A nanobody against an RNA-binding protein from Methanopyri

The surface that the nanobody covered was made of strands, a short loop and a helical flank, with greasy side chains lying close to basic ones. It belonged to an RNA-binding protein from Methanopyri, possibly a single domain of it.

The target sequence: MSEDDRLYDMVIPLGTPADVIAEVEKRCNVKLVQRKIETGSGGKTTVLAFRGTKEDLEEARKVLRELMERKVEELSGSRRSDRS

The starting nanobody: EVQLQESGGGLVQAGGSLRLSCAASGRTDGIYNMGWFRQAPGKEREFVAEIDWETGFTYYADSVKGRFTISRDNAKNTVYLQMNSLKPEDTAVYYCAAFPMFSPDPIYWGQGTQVTVSS

Computed backbone of the complex, before any changes:
């Protein structure tokens, strides 16, 4: 079995806006999954992850970073654009 | 496989500061992100801050932005959370978290350290 065919879950940074998450899933060969993780004292936490092969997850990570950097720049740029 | 050791919690008055530390050991290869979450009494565990292990890029929850700073120590797999201008609403158990890149277990958690901010 090739490890290239194996699927993994890569946790999405929790501050990631939902529209960015949706755009990554739309553009990349990954699937959005929700995981409930037990914390050991009866508590749970919910995380979102992208499920895909290693190669597809590496591409998704790149796209995610690019979209997040652009969103941050848009917020900063909007304030500068208001001045001009 | 990965052990997270937290320290620095305690009791502090409102307006005060604390620094939390979290050292990762064991099989730390493949960890791409580390961060802090907190869980206040009667509330769900919430994200506080995270740092990308490769790039050093940081993210903060809006509720702590400007007051808390996450950082890392290149000498070891250690992250810090500098908490300034503490408020009673910051009272919680703070958990260190490590995020492996390719794993069936998406998050490794520390044991938690109590932070109590009195008014």
């Amino acid at each position: 079995m090739s490890e290239d065919d194996r699927l993994y879950d890569m946790v999405i940074p929790l501050g990631t806006p939902a529209d960015v998450i949706a755009e990554v899933e739309k553009r990349c060969n990954v699937k959005l999954v929700q995981r409930k993780i037990e914390t050991g004292s009866g508590g749970k936490t919910t995380v979102l992850a992208f499920r895909g092969t290693k190669e597809d997850l590496e591409e998704a990570r790149k796209v995610l970073r690019e979209l997040m950097e652009r969103k941050v720049e848009e917020l900063s740029g909007s304030r500068r654009s208001d001045r001009s | 496989e990965v052990q997270l050791q937290e320290s620095g919690g305690g009791l502090v008055q409102a307006g005060g500061s604390l620094r939390l530390s979290c050292a990762a050991s064991g099989r730390t290869d493949g960890i791409y992100n580390m961060g802090w979450f907190r869980q206040a009494p009667g509330k769900e565990r919430e994200f506080v801050a995270e740092i990308d292990w490769e790039t050093g890029f940081t993210y903060y929850a809006d509720s702590v932005k400007g007051r808390f700073t996450i950082s890392r120590d290149n000498a070891k797999n250690t992250v810090y959370l500098q908490m300034n201008s503490l408020k009673p609403e910051d009272t919680a158990v703070y958990y260190c978290a490590a995020f492996p890149m390719f794993s069936p277990d998406p998050i490794y958690w520390g044991q938690g350290t109590q932070v109590t901010v009195s008014s």

The structures and binding effects all came from model predictions, and experiments might tell a different story. Numbering ran sequentially along each chain, without an antibody scheme. Every swap was made in the nanobody, and each round was built on and compared with the best design so far, called the reference.

Round one combined Y59R in CDR2 with F99Y and F102W in CDR3. Y59 had rested on the target's M68, F99 on its V11, and F102 among its Y8, K54, L57 and E58. The predicted effect was negative. No reliable pose emerged, so there were no new contacts to read and no way to divide the blame.

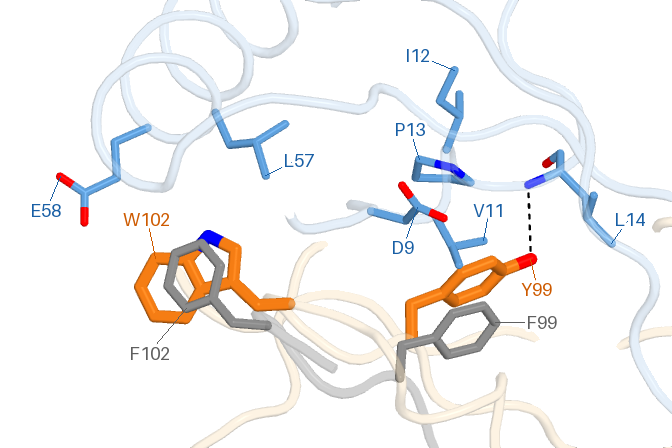
F102W and F99Y near target V11, P13, L57 and E58, with old side chains gray, new ones orange and target residues blue. In every panel, a dashed line is a polar contact in that particular model; the discussion ignores those that don't recur across predictions.

Round two made M101L and S103D in CDR3, where M101 lay against the target's R61 and S103 grazed its Y8. Here the predicted effect was positive, and the pair entered the reference. Both contacts stayed much the same, leaving the gain unexplained, although a less flexible leucine may cost less to hold in place.

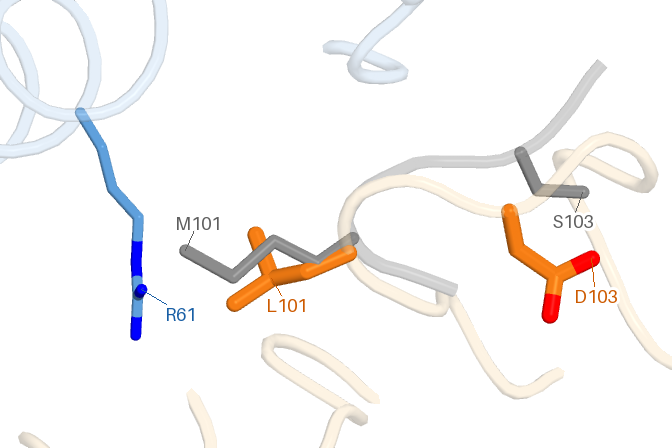
M101L and S103D with target R61.

Next came F99R and L101Q, replacing the side chains on the target's V11 and R61. The predicted effect was strongly negative. The complex could not be modelled with confidence, plausibly because charged and polar groups had taken over hydrophobic packing sites.

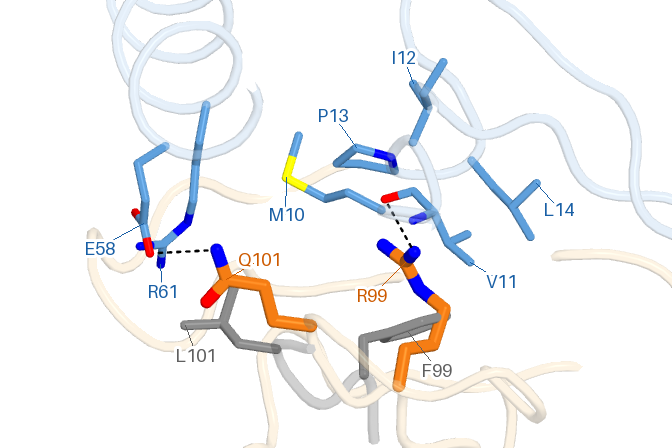
L101Q and F99R near target M10, V11 and R61.

Round four paired Y32H in CDR1 with F102Y. Y32 had packed against the target's M10 and hydrogen-bonded to its V11 backbone, while F102 sat between strand and helix. This had a negative predicted effect. Histidine only brushed the target and lost the bond, perhaps for lack of reach, and tyrosine gave up target E58. A new bond from framework W109 to the target's E38 backbone did not compensate.

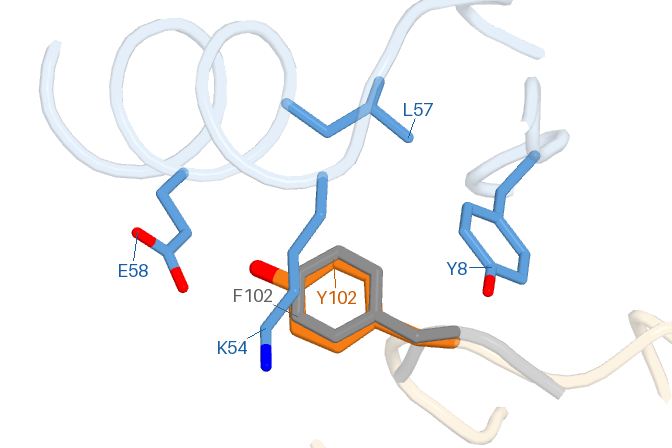
F102Y among target Y8, K54, L57 and E58.

Round five tried Y32Q, E54D and P106I. Besides Y32's hold on the target's M10 and V11, this involved E54's salt bridges to target R61 and R65 and P106's contact with target R35. The prediction was for a negative effect. Q32 bonded to R61 instead, the shorter D54 bridged only R61, and I106 found no steady partner. The nanobody's D52 also lost R65, so weaker charge pairing may have contributed.

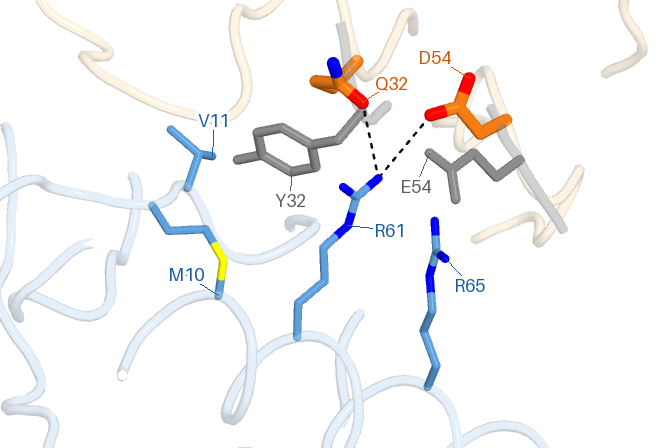
Y32Q and E54D with target M10, V11, R61 and R65.

In round six, E54W and T55Q changed neighbouring CDR2 residues that both leaned on the target's R65, with E54 also pairing with its arginines. A large negative effect was predicted. There was no dependable pose, but trading an acid for a bulky ring beside positive charges seemed a likely cause.

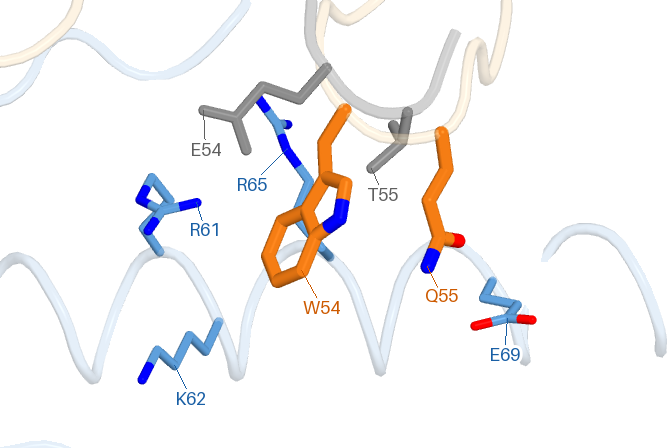
E54W and T55Q near target R61, K62, R65 and E69.

Round seven brought Y59S and F102D. The tyrosine had covered the target's P13, T16 and M68, and the phenylalanine its Y8, K54, L57 and E58. The predicted effect came out negative. Serine barely reached target G15, and aspartate kept only K54, now through a salt bridge. Apparently the new polar contacts could not repay the loss of aromatic packing.

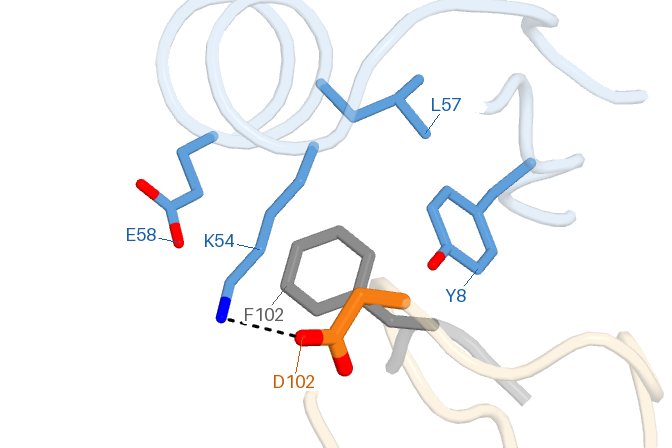
F102D beside target Y8, K54, L57 and E58.

Round eight was a single swap, F57L, at a CDR2 residue touching the target's M68 and V72. Its predicted effect was positive, and it was carried forward. Leucine let go of V72 and settled against target R65, M68 and E69, while the nanobody's Y59 picked up target G15. The smaller, branched side chain probably fitted this stretch of helix more snugly.

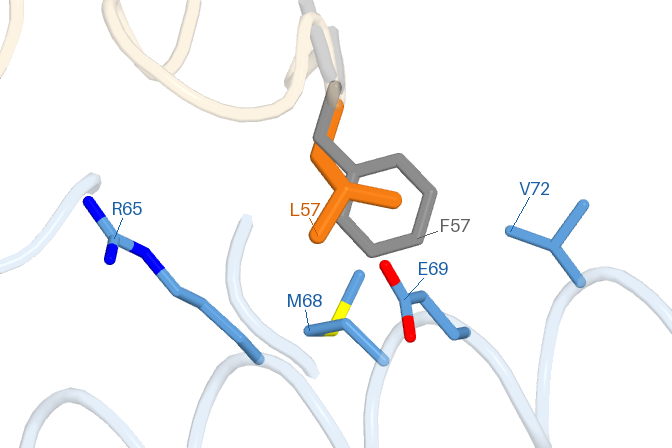
F57L with target R65, M68, E69 and V72.

Round nine tested P100V, at a CDR3 position without steady target contact. The effect was predicted to be negative. Valine made no lasting contact either, and although other nanobody residues gained packing on the target's V11 and L14, the contacts did not explain the decline.

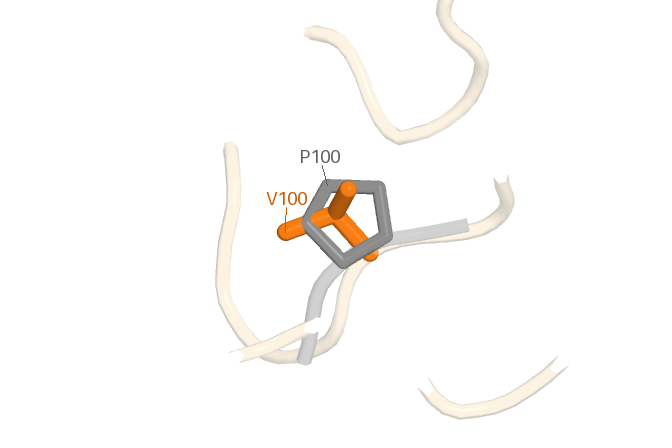
P100V, with no target residue close enough to be drawn.

Round ten combined P100V with I31T and P106N. Of the old residues, only P106 steadily touched the target, at I37. Together they had a positive predicted effect, and all three joined the reference. T31 and V100 stayed clear, whereas N106 hydrogen-bonded to the target's D9 backbone and packed against its V11. An amide suits an exposed strand edge, which offered a plausible reason, though this swap was never tested alone.

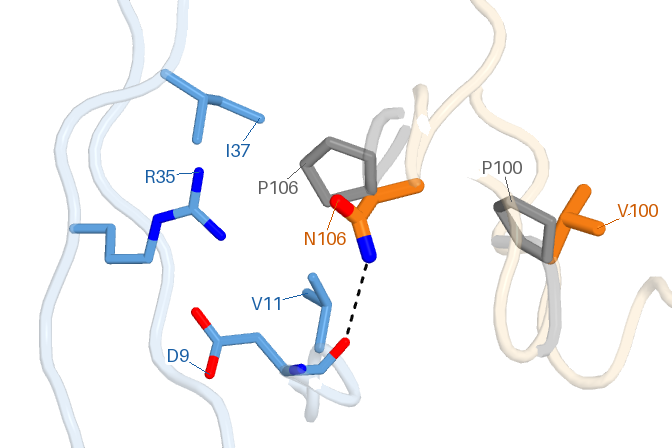
P106N and P100V with target D9, V11, R35 and I37.

Round eleven made Y32I and T55Y, altering the contacts with the target's M10 and V11 and with its R65. The predicted effect was sharply negative. Y55 still lay on R65, but I32 touched only target R61. As with histidine and glutamine, the backbone bond vanished, suggesting that this site needed tyrosine's long ring and hydroxyl.

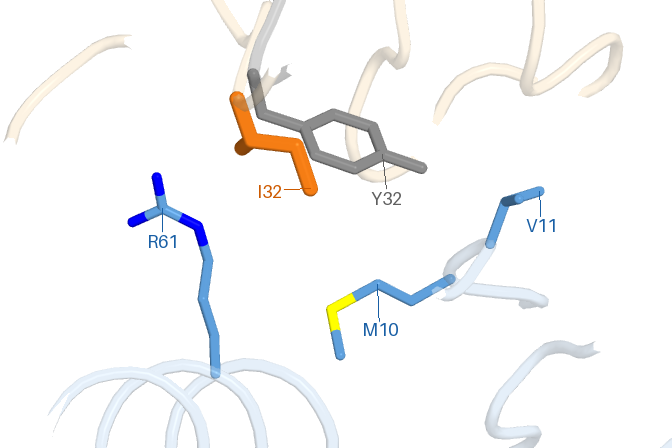
Y32I near target M10, V11 and R61.

Round twelve changed E50Q, D52E and F99R. E50 had lain against the target's P13, D52 had paired with its R65, and F99 had covered its V11. The model predicted a large negative effect and gave no trustworthy pose. Arginine at 99 was again a suspect, though its companions could not be cleared.

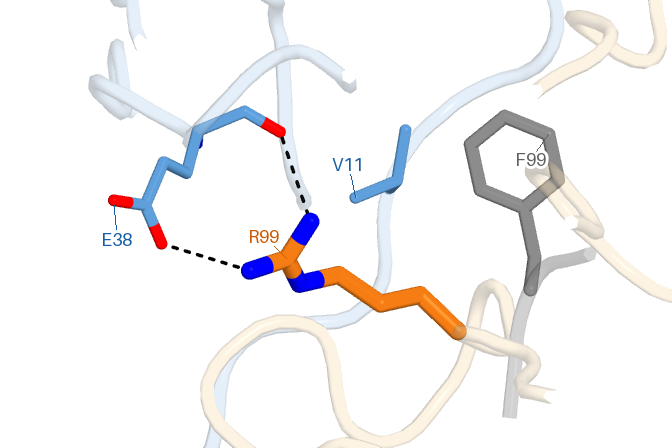
F99R with target V11 and E38.

In round thirteen, E54V and F99Y replaced the acid on the target's R65 and the ring on its V11. Their predicted effect was heavily negative. Valine hardly met the arginines. Tyrosine kept V11, added target P13 and bonded to the target's L14 backbone, but the pose shifted and framework R45 and F47 lost contacts. The missing salt bridge and the displacement probably outweighed the additions.

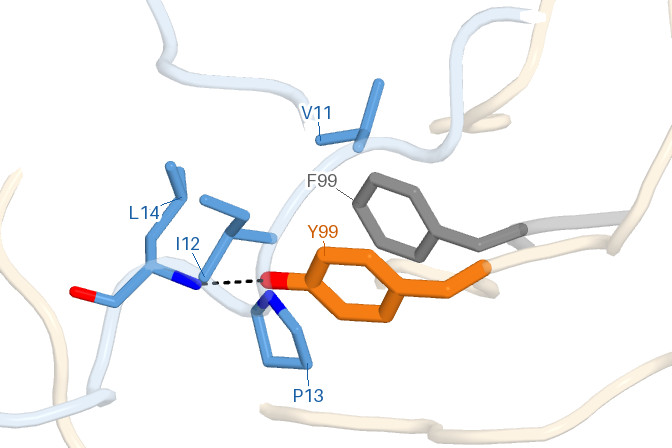
F99Y beside target V11, I12, P13 and L14.

Round fourteen placed a swap in each CDR: D29S, W53V and D105K. None of the old residues had a steady target contact. The predicted effect proved positive, and this became the reference. The new residues made no steady contact either, so the interface offered no explanation; loop shape or overall charge may have mattered.

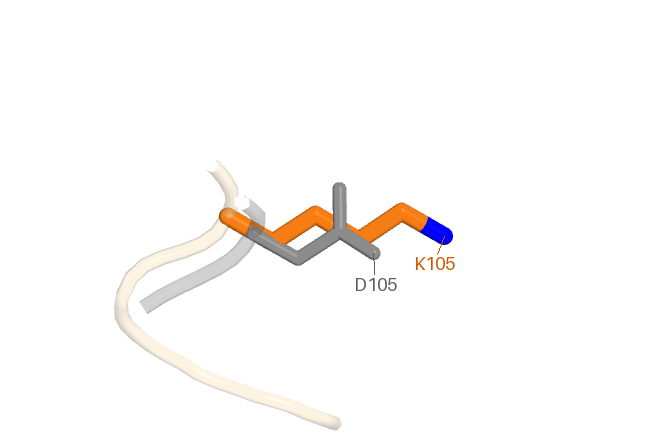
D105K, with no target residue near enough to be drawn.

Round fifteen made L57F, restoring phenylalanine where the nanobody's leucine touched target R65, M68 and E69. A negative effect was predicted. The ring kept M68 and E69 and regained V72, but left R65. This mirrored round eight and supported the idea that leucine sat better on the helix.

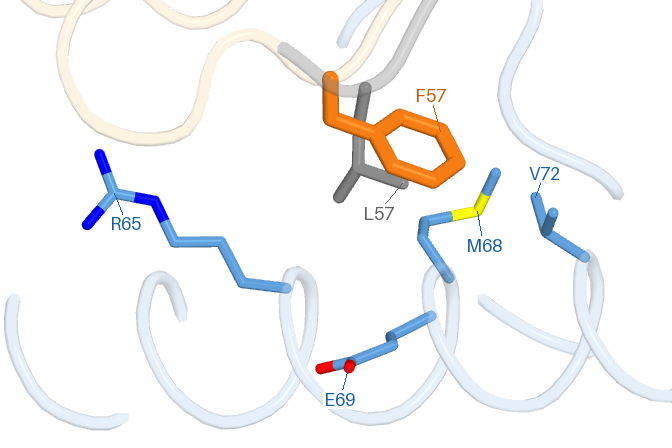
L57F with target R65, M68, E69 and V72.

Round sixteen combined E54A, Y59V and L101F. E54 had bridged to the target's R65, Y59 had spanned its P13, G15, T16 and M68, and L101 had met its M10 and R61. The predicted effect was negative by a wide margin. F101 kept its partners, but alanine lost the bridge and valine retained only G15, making the shortened side chains the likelier culprits.

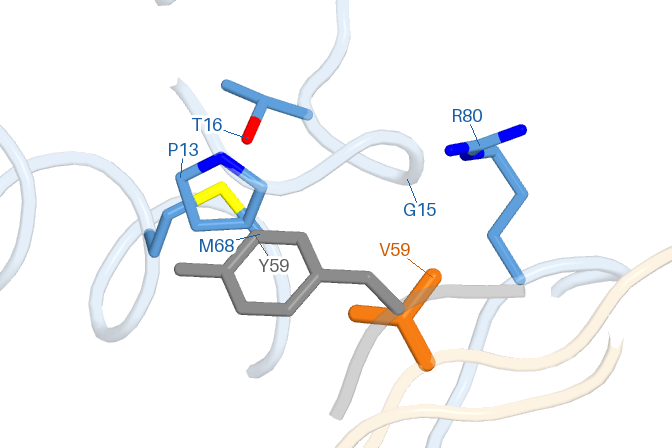
Y59V near target P13, G15, T16 and M68.

Round seventeen changed that same spanning tyrosine alone, with Y59L. The predicted effect was strongly negative. Leucine held the target's G15 and M68 but lost P13 and T16, and framework R45 lost its backbone bond to target T45. Greasiness was evidently not enough; a broad ring seemed necessary to cover loop and helix together.

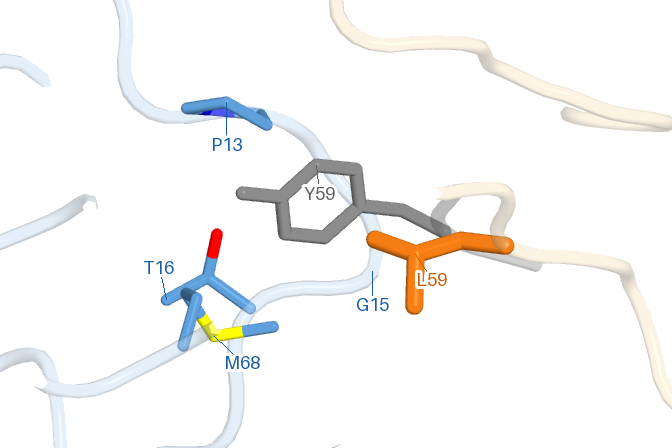
Y59L among target P13, G15, T16 and M68.

Round eighteen tried D52Y, F99L and I107L. D52 had paired with the target's R65, F99 had touched its V11, and I107 its V11 and I37. Overall, the predicted effect was negative. Y52 turned to target P13 and M68, L99 added P13, and L107 kept only I37. The pose moved, suggesting that extra packing could not replace the salt bridge and the earlier fit.

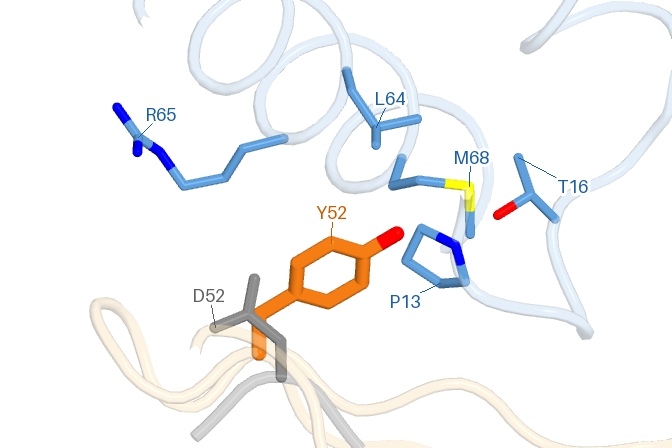
D52Y with target P13, T16, L64, R65 and M68.

Round nineteen made E50Y, T55Q and F102Y, at residues touching the target's P13, its R65, and its patch of Y8, K54, L57 and E58, respectively. A steep negative effect was predicted. Y50 and Q55 kept their partners, while Y102 bonded to the target's K54 backbone but lost Y8 and E58. The nanobody's D52 also lost R65, so the damage may have been shared.

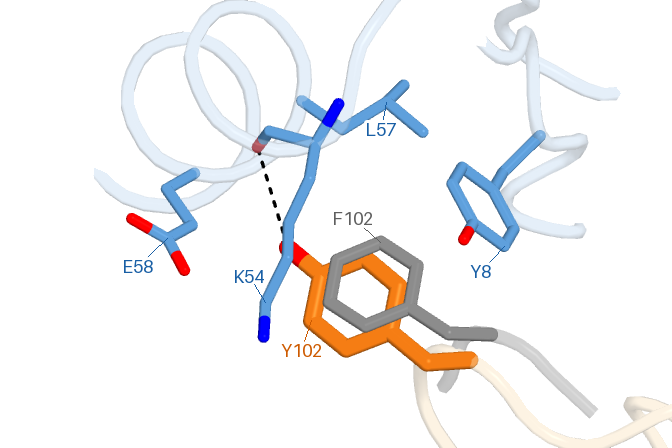
F102Y beside target Y8, K54, L57 and E58.

The best design was therefore the reference from round fourteen, carrying D29S, I31T, W53V, F57L, P100V, M101L, S103D, D105K and P106N. It had a confidently modelled interface and was predicted to bind far better than the start.

Its sequence: EVQLQESGGGLVQAGGSLRLSCAASGRTSGTYNMGWFRQAPGKEREFVAEIDVETGLTYYADSVKGRFTISRDNAKNTVYLQMNSLKPEDTAVYYCAAFVLFDPKNIYWGQGTQVTVSS

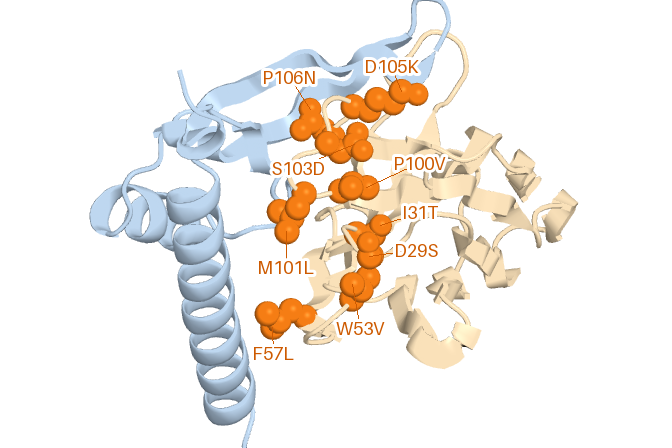
The whole final complex, with the target pale blue, the nanobody pale orange and side chains that differ from the start as orange spheres.

What the predictions favored along the target's strands was hydrophobic cover with backbone hydrogen bonds. The nanobody's Y32 and N106 bonded to target V11 and D9, while its F99 and I107 covered V11 and its L101 lay on M10 and R61. Its F102 supplied a plain aromatic ring between strand and helix, and framework R45, F47 and W109 extended the contact to target T39, T45 and L14.

Along the helix, the predictions favored acids at nanobody positions 52 and 54 facing target R65, leucine at 57, and tyrosine at 59 reaching across to the loop. The evidence was cleanest for 57 and 59, where swaps were tested alone. The things to avoid were shrinking Y59, replacing Y32, removing those acids, and putting charges or hydroxyls on positions 99 and 102, even when the swap offered a new hydrogen bond or salt bridge.